# An antibody Fv against an Enterobacteriaceae phage protein

A tyrosine on a β-strand lies at the heart of this site on a phage protein from Enterobacteriaceae, and all three heavy-chain CDRs of the starting antibody Fv touch it. Around it are a serine–glycine turn, an aromatic patch, an acidic edge and a loop with exposed backbone. All structures and binding outcomes here are computed predictions, with no experimental measurements behind them.

Target sequence: MADKLIRVNEKVSVMASTVASVYIASGYCFVTTIDGEHHELSFMGDCYRTKESFEKAVNAALTGVSSCGQW

Starting design: VH: EVQLVESGGGLVQPGGSLRLSCAASGFTFGDFPIHWVRQAPGKGLEWVARIVDPPGVTRYADSVKGRFTISADTSKNTAYLQMNSLRAEDTAVYYCAKDTEEERRNILDVWGQGTLVTVSS VL: DIQMTQSPSSLSASVGDRVTITCRASQDLTDGDKKYLAWYQQKPGKAPKLLIYWASTLYSGVPSRFSGSGSGTDFTLTISSLQPEDFATYYCQQGFTRDPTFGQGTKVEIK

Computed backbone of the complex, before any changes:
Amino acid sequence: MADKLIRVNEKVSVMASTVASVYIASGYCFVTTIDGEHHELSFMGDCYRTKESFEKAVNAALTGVSSCGQW
Amino acid sequence: EVQLVESGGGLVQPGGSLRLSCAASGFTFGDFPIHWVRQAPGKGLEWVARIVDPPGVTRYADSVKGRFTISADTSKNTAYLQMNSLRAEDTAVYYCAKDTEEERRNILDVWGQGTLVTVSS
Amino acid sequence: DIQMTQSPSSLSASVGDRVTITCRASQDLTDGDKKYLAWYQQKPGKAPKLLIYWASTLYSGVPSRFSGSGSGTDFTLTISSLQPEDFATYYCQQGFTRDPTFGQGTKVEIK
Repeated sequence: MADKLIRVNEKVSVMASTVASVYIASGYCFVTTIDGEHHELSFMGDCYRTKESFEKAVNAALTGVSSCGQW
Repeated sequence: EVQLVESGGGLVQPGGSLRLSCAASGFTFGDFPIHWVRQAPGKGLEWVARIVDPPGVTRYADSVKGRFTISADTSKNTAYLQMNSLRAEDTAVYYCAKDTEEERRNILDVWGQGTLVTVSS
Repeated sequence: DIQMTQSPSSLSASVGDRVTITCRASQDLTDGDKKYLAWYQQKPGKAPKLLIYWASTLYSGVPSRFSGSGSGTDFTLTISSLQPEDFATYYCQQGFTRDPTFGQGTKVEIK
């Protein structure tokens, strides 16, 4: 099973398998990891595009498809 | 009517501490991020901090990181700025401001009247 | 860390004049179809007021003589016919990054 680090922001990367949820609050996008921590995503567009882009990166990492050098 | 009211400013010595409050009315506090922005006398605007609560995630300008702490109490519809290890260059009018509707990010549509903090020996 | 530079630092103009203020960002503020630049007006002794967001969208209740334009790194606030109540300092602000930054301000004096 392929598992990769995915960049969340300039200070945080998480293993794709530890992502529990991705959500929007008040126009900002957040990742919750299985340990219960919340991390704010760097913007990849507006909050909806940021959420979608991160979801695609997680899904690609879990299926073994690279999402452009997140390692 | 959407309103923000700052309080807690005053005169404090260098190295001292002060806690500012930002009381919100006319909107659901947890639906919008709250920012602090300051303005030194005769100077421009400087962003200081932001909180998104929930989930309680904070962010700070480099000039205040490690010394200032932003927090919120959703049950009181109030945000706070705890300022420690104050320096003369922290002297400013401190505004709290509401971030705008969800998809517009970093647009500050409602501002309080400001509260003056003077750091002087 | 995006630097915002306004020009001019101050200006004097007569009632009825067209006034133009520029703002330059150290990097492109465009993401998708949005341009993450806002303009604020601040009168002496008062808090700033939002005028324009997304570079060109007029905030509710703001007079139509105010307009914003620009793209990439270069943005402009225009007051089409200056009024006495427009005496103020104007700030641009980028919202592109998680750390918003303001320009240094432009003071408009009515002569």

Antibody residues are marked HC (heavy chain) or LC (light chain) and numbered sequentially along each chain. Unmarked residues belong to the target, whose central tyrosine is Tyr28. Each mutant is built on, and compared with, the current lead, initially the starting design.

## The acidic edge and the rim of the site

The mutation LC Arg98Gln replaces a CDR-L3 arginine that forms salt bridges with Glu10 and Glu40 and lies against Asn9 and Phe43. When it is modeled, the stability of the complex is essentially unaffected, and the lead stays. The glutamine hydrogen-bonds to Glu40, Ser42 and the Leu41 backbone, while LC Asp31 gains a salt bridge with Arg49. A positive charge appears dispensable here.

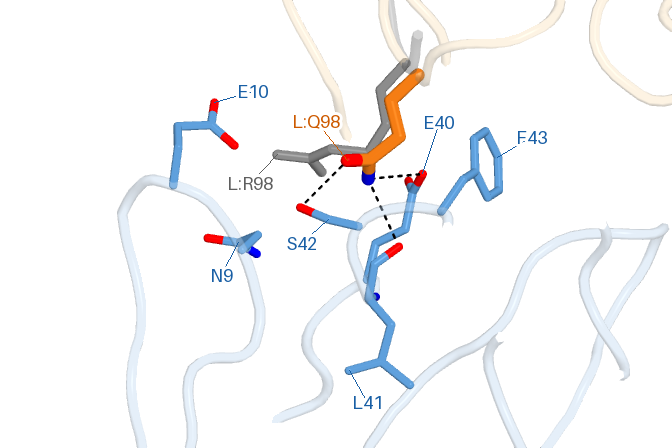
LC Arg98Gln beside Glu10, Glu40, Ser42 and Phe43, with the old side chain gray, the new one orange and target residues blue. Only one of the repeated predictions is pictured each time, with dashes for its possible hydrogen bonds; only those that persist from model to model count as bonds in the text.

HC Arg50Tyr is paired with HC Glu102Pro. The CDR-H2 arginine rests against Tyr28 and bridges to Glu40, and the CDR-H3 glutamate touches Ser26 and shares a backbone hydrogen bond with Gly27. Once both are introduced, the predicted interaction weakens, and the pair is dropped. The mutant cannot be placed reliably on the target, so either the missing charge or the proline's backbone constraint could be responsible.

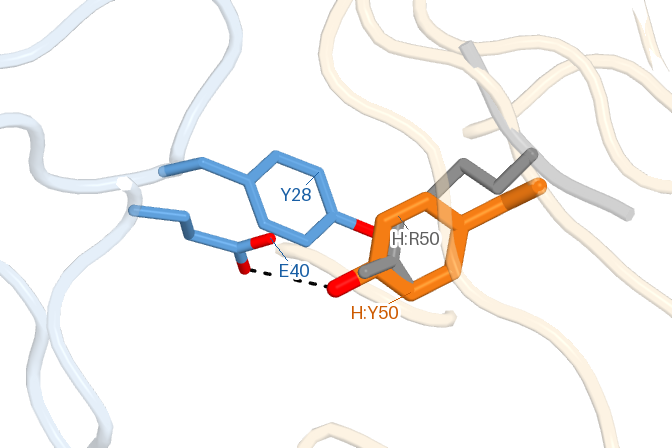
HC Arg50Tyr near Tyr28 and Glu40.

HC Asp99Glu and LC Asp31Asn alter aspartates that hydrogen-bond, respectively, from CDR-H3 to Tyr28 and from CDR-L1 to the Gly45 backbone. Together they give a predicted affinity that is conserved, and neither is kept. The glutamate retains the Tyr28 bond, and the asparagine bonds to the backbone of Phe43 and Gly45. These conservative changes probably preserve the polar roles of both positions.

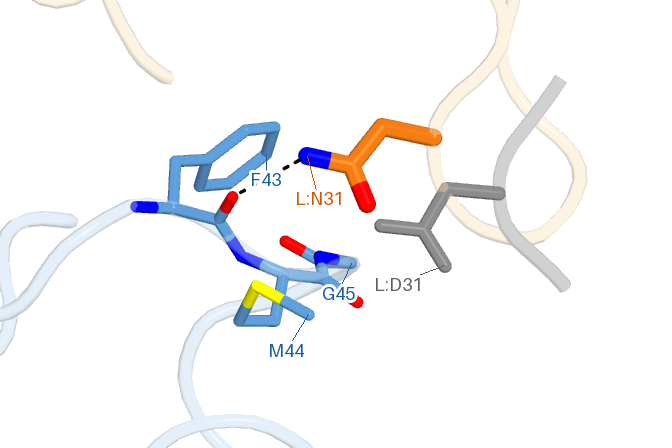
LC Asp31Asn beside Phe43, Met44 and Gly45.

In CDR-H1, HC Phe32Tyr changes a residue that only grazes Ser26, and HC Pro33Ala one that sits against Ser26 and Tyr28. When the pair is modeled, the complex is stabilized, and this mutant becomes the current lead. HC Tyr32 makes a backbone hydrogen bond to Ser26, and HC Ala33 still touches Tyr28. Removing the proline ring may let the loop settle against the turn, although the two mutations cannot be credited separately.

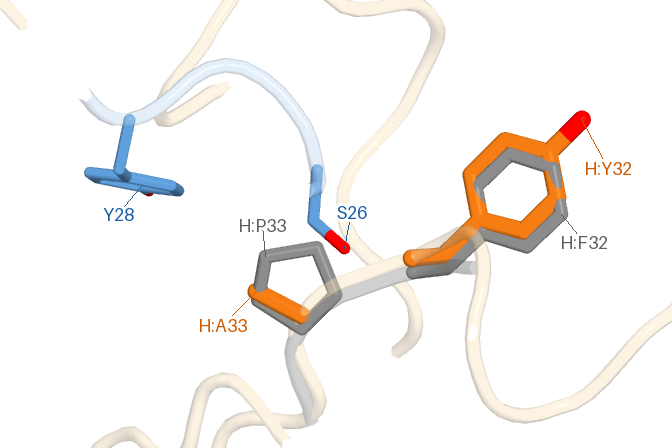
HC Phe32Tyr and HC Pro33Ala beside Ser26 and Tyr28.

HC Tyr32Asp replaces that tyrosine, while HC Glu103Asp shortens a CDR-H3 residue in marginal contact with Tyr48. With both in place, the predicted interaction weakens, and the lead is retained. Position 32 keeps its backbone bond to Ser26, but HC Asp31 loses its own. HC Asp103 now lies against Asp46, so repulsion between carboxylates may contribute.

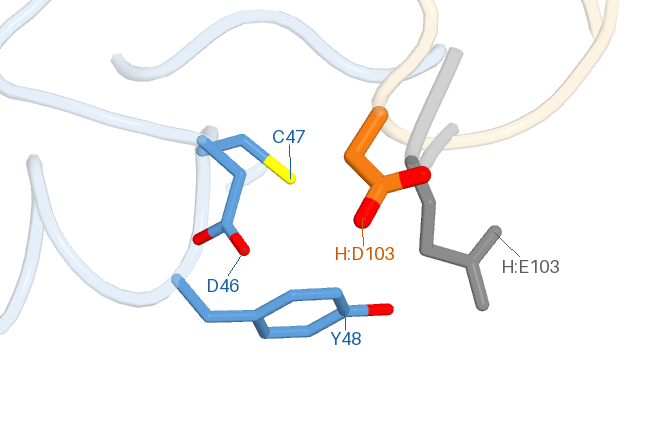
HC Glu103Asp near Asp46, Cys47 and Tyr48.

HC Val57Pro changes a CDR-H2 contact with Phe30, and LC Tyr36Asp a CDR-L1 residue that brushes Gly45 and Asp46. The pair gives a predicted affinity that is compromised, and it is discarded. The proline still meets Phe30, but HC Pro55 leaves Phe30 and His38, and the aspartate finds no lasting partner. A reshaped CDR-H2 or an added acid near Asp46 could explain the decline.

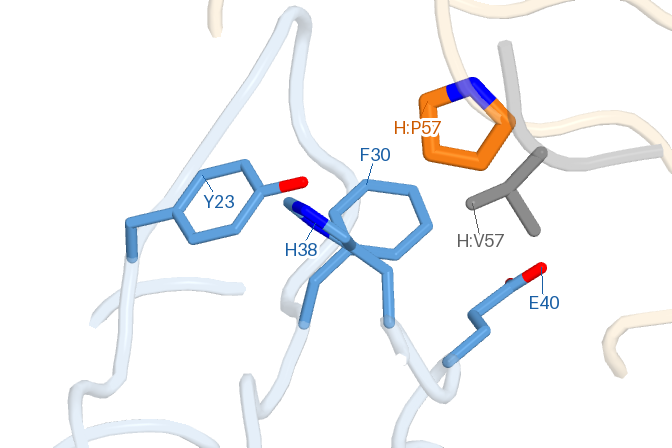
HC Val57Pro near Tyr23, Phe30 and His38.

## Around Tyr28 and Glu40

HC Arg50Trp replaces the arginine spanning Tyr28 and Glu40, and LC Asp31Lys reverses the charge of the residue bonded to the Gly45 backbone. When they are modeled, the complex is strongly destabilized, and neither is adopted. No dependable binding geometry emerges. Tryptophan cannot form the Glu40 salt bridge and lysine might be repelled by Arg49, but both explanations are conjecture.

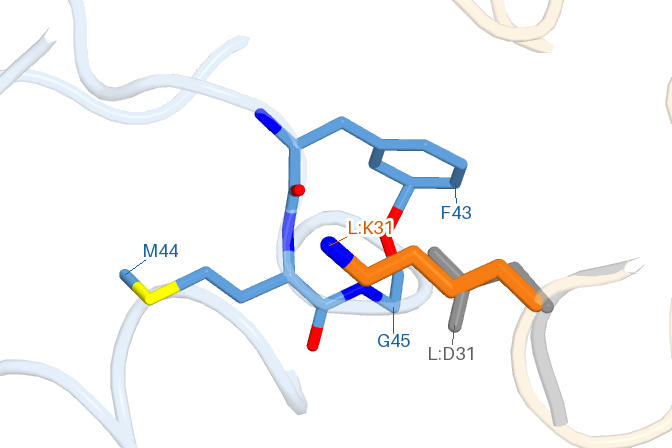
LC Asp31Lys, laid onto the earlier design's pose, near Phe43, Met44 and Gly45.

HC Ala33Lys and HC Arg50Phe alter neighbors that both touch Tyr28, the arginine also pairing with Glu40. Once they are introduced, the predicted interaction weakens sharply, and the lead stands. The pose is again uncertain, though a long lysine could crowd Tyr28. Every aromatic replacement of HC Arg50 fares poorly, which suggests that the arginine matters, but each comes with a second mutation.

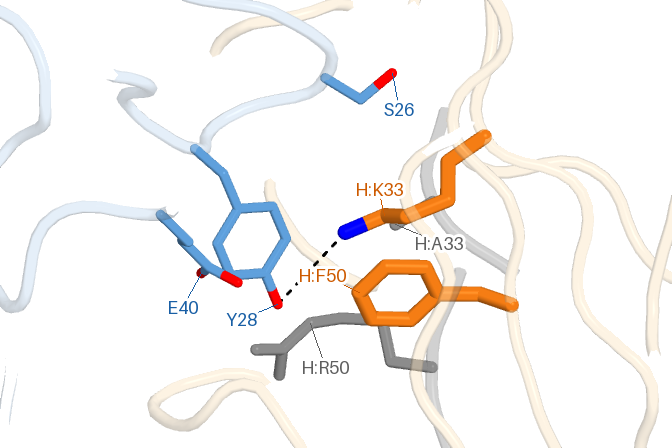
HC Ala33Lys and HC Arg50Phe near Ser26, Tyr28 and Glu40.

LC Tyr36Ser removes the ring that skims Gly45 and Asp46, and LC Arg98Leu removes the charge paired with Glu10 and Glu40. The resulting predicted affinity is about the same, and the lead is unchanged. The serine makes no consistent contact, while the leucine lies against Asn9 and Glu40. As with glutamine, losing these salt bridges seems to cost little, perhaps because water competes for them.

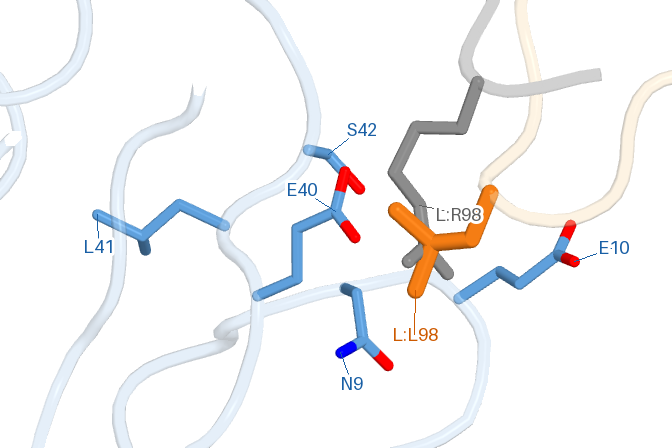
LC Arg98Leu near Asn9, Glu10, Glu40 and Ser42.

HC Ala33Val, made alone, enlarges the small side chain touching Tyr28. When it is modeled, the complex is destabilized, so alanine stays. Valine still reaches Tyr28, but HC Gly30, HC Asp31 and HC Tyr32 lose their backbone hydrogen bonds to Ser26. The branched side chain probably holds CDR-H1 away from the turn.

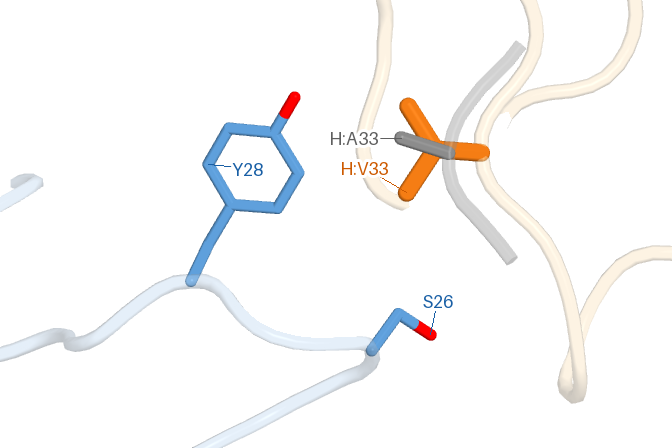
HC Ala33Val beside Ser26 and Tyr28.

## CDR-H3 and the adjacent light-chain loops

HC Arg105Ala truncates a CDR-H3 arginine that lies against Phe43. Once it is introduced, the predicted interaction strengthens, giving a new current lead. The alanine contacts Tyr28, HC His35 gains a hydrogen bond to that tyrosine, and LC Asp31 shifts its bond from the Gly45 backbone to that of Asp46. A compact, nonpolar residue seems to suit these aromatic surroundings better than a long cation with no salt bridge in the previous lead.

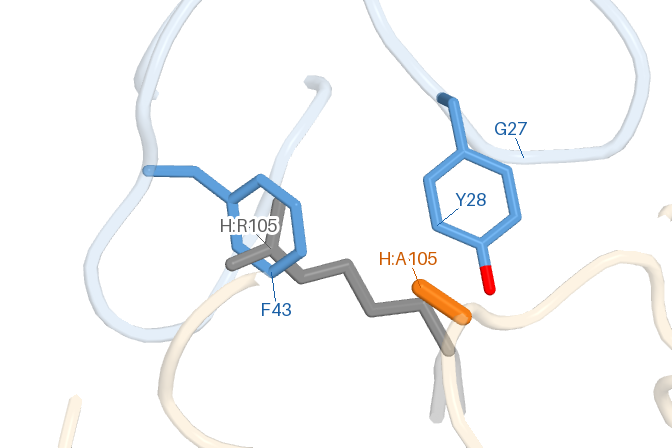
HC Arg105Ala near Gly27, Tyr28 and Phe43.

HC Ala105Pro changes the alanine now touching Tyr28, and LC Gly95Ser a CDR-L3 residue at the fringe of Phe43. Together they give a predicted affinity that is improved, and both enter the current lead. The proline fits against Gly27, Tyr28 and Phe43, while the serine remains peripheral and the HC His35 bond is lost. Proline's ring may complement the aromatics and stiffen the loop, though its effect is not isolated from the serine's.

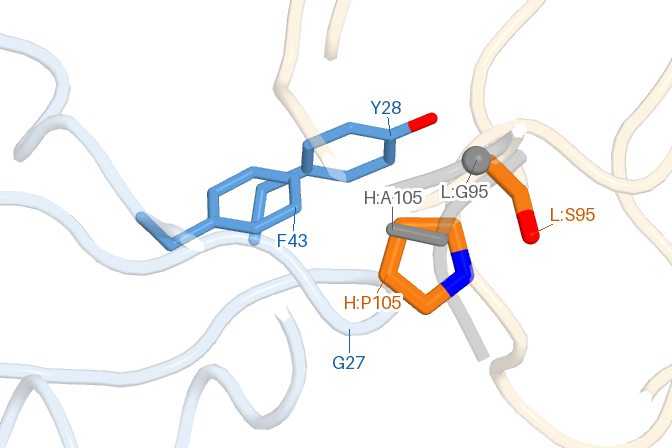
HC Ala105Pro and LC Gly95Ser near Gly27, Tyr28 and Phe43.

HC Asn106Phe replaces a residue bonded to Tyr28 through both backbone and side chain. It comes with LC Tyr36Thr, whose tyrosine now touches Gly45 and bonds to the Asp46 backbone. When the pair is modeled, the complex is destabilized, and both are rejected. The phenylalanine meets Tyr28 and Phe43 without hydrogen bonding, the threonine loses hold of the target, and LC Asp31 releases Asp46 and Arg49. The added nonpolar contact apparently does not repay these losses.

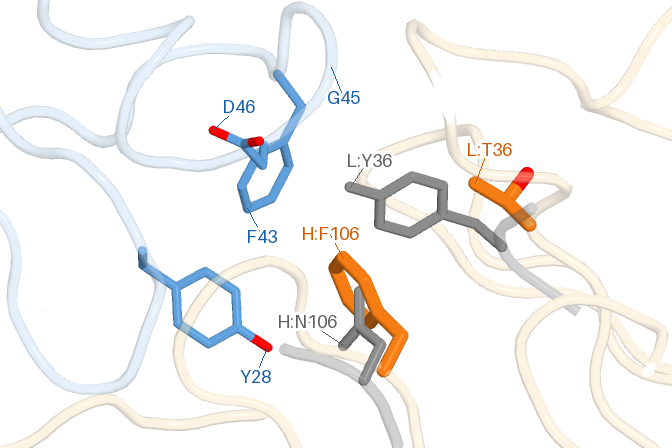
HC Asn106Phe and LC Tyr36Thr near Tyr28, Phe43, Gly45 and Asp46.

HC Asn106Ile changes the same Tyr28-bonded asparagine alone. Once it is introduced, the predicted interaction weakens, and asparagine remains. Isoleucine keeps the backbone bond and lies against the ring, but offers no side-chain hydrogen bond. The neutral amide probably suits Tyr28 better than a hydrocarbon does.

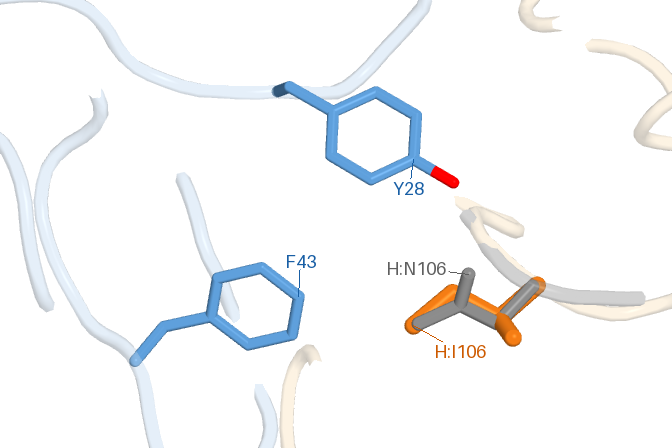
HC Asn106Ile beside Tyr28 and Phe43.

HC Glu103Tyr puts a ring in place of a glutamate that now rests against Gly27. It gives a predicted affinity that is conserved, and it is not taken up. The tyrosine contacts Ser26 instead, and HC Tyr32 regains its backbone bond there. The glutamate's charge seems to contribute little.

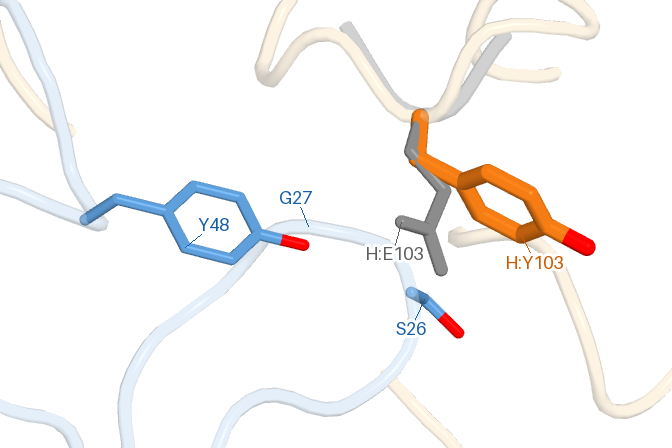
HC Glu103Tyr near Ser26, Gly27 and Tyr48.

HC Glu103Val exchanges the same Gly27 contact for a short, branched side chain. When it is modeled, the complex is largely unaffected, and the lead holds. Valine also touches Ser26. Tolerance of such different shapes suggests a loosely confined position.

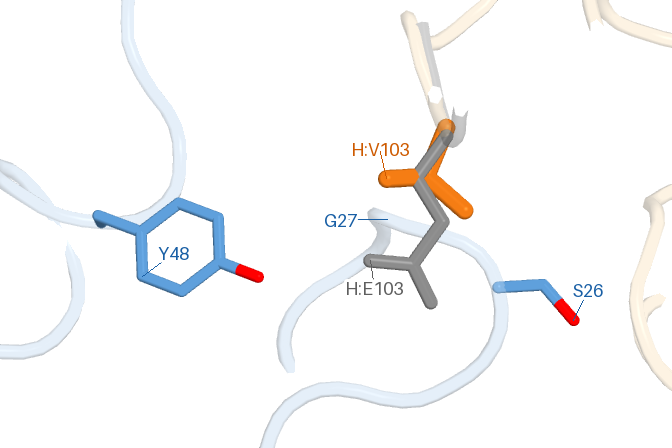
HC Glu103Val near Ser26, Gly27 and Tyr48.

HC Asp99Asn neutralizes a hydrogen-bond partner of Tyr28. LC Phe96Tyr accompanies it, altering a CDR-L3 residue that covers Met44 and shares a backbone bond with Gly45. With both introduced, the predicted interaction persists essentially unaltered, and neither is carried forward. The tyrosine preserves the phenylalanine's contacts, while the asparagine turns to the Ser26 backbone. HC His35 bonds to Tyr28 again, possibly compensating.

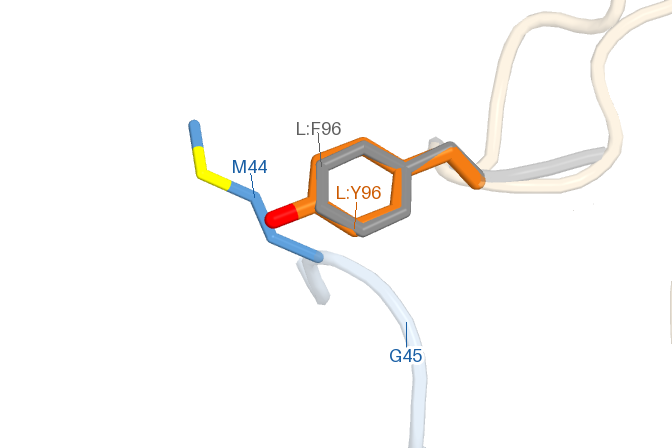
LC Phe96Tyr beside Met44 and Gly45.

HC Asn106Asp converts the amide bonded to Tyr28 into a carboxylate. It gives a predicted affinity that is compromised, and the lead is kept. The Tyr28 hydrogen bonds survive, but HC Pro105 leaves Phe43 and LC Arg98 loses Asn9 and Glu10. Hydrogen bonding alone is therefore insufficient, and a charge may be costly to accommodate here.

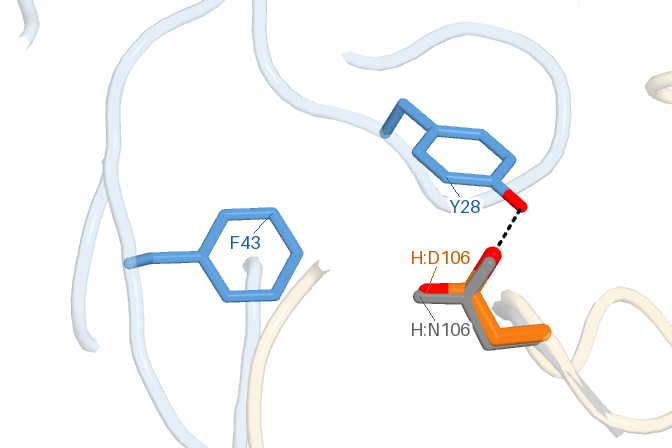
HC Asn106Asp beside Tyr28 and Phe43.

## What the target wants from a binder

The best design carries HC Phe32Tyr, HC Pro33Ala, HC Arg105Pro and LC Gly95Ser. It is predicted to bind far better than the starting design, with moderate confidence in the modeled interface.

Final design: VH: EVQLVESGGGLVQPGGSLRLSCAASGFTFGDYAIHWVRQAPGKGLEWVARIVDPPGVTRYADSVKGRFTISADTSKNTAYLQMNSLRAEDTAVYYCAKDTEEERPNILDVWGQGTLVTVSS VL: DIQMTQSPSSLSASVGDRVTITCRASQDLTDGDKKYLAWYQQKPGKAPKLLIYWASTLYSGVPSRFSGSGSGTDFTLTISSLQPEDFATYYCQQSFTRDPTFGQGTKVEIK

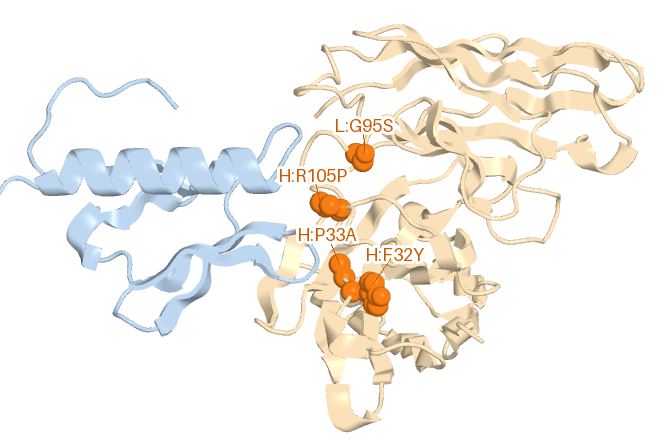
The final complex, with the target pale blue, the binder pale orange and side chains that differ from the start as orange spheres.

The predictions favor a close fit around Tyr28. They call for a small residue at HC 33, leaving CDR-H1 free to bond to Ser26, a compact nonpolar residue at HC 105, and neutral asparagine at HC 106. On evidence from paired mutations, they also favor arginine at HC 50 facing Glu40 and a polar residue at HC 99.

Around this core, the favored design covers Phe30 and His38 with nonpolar CDR-H2 residues and meets the Met44–Asp46 loop with LC Asp31 and aromatics at LC 36 and LC 96. LC 98 tolerates glutamine or leucine, and HC 103 tyrosine or valine.

The predictions argue against bulk at HC 33, a long cation at HC 105, and hydrophobic or acidic residues at HC 106. Less conclusively, they also disfavor aromatics at HC 50, proline at HC 57 or HC 102, lysine at LC 31, and new carboxylates close to Asp46.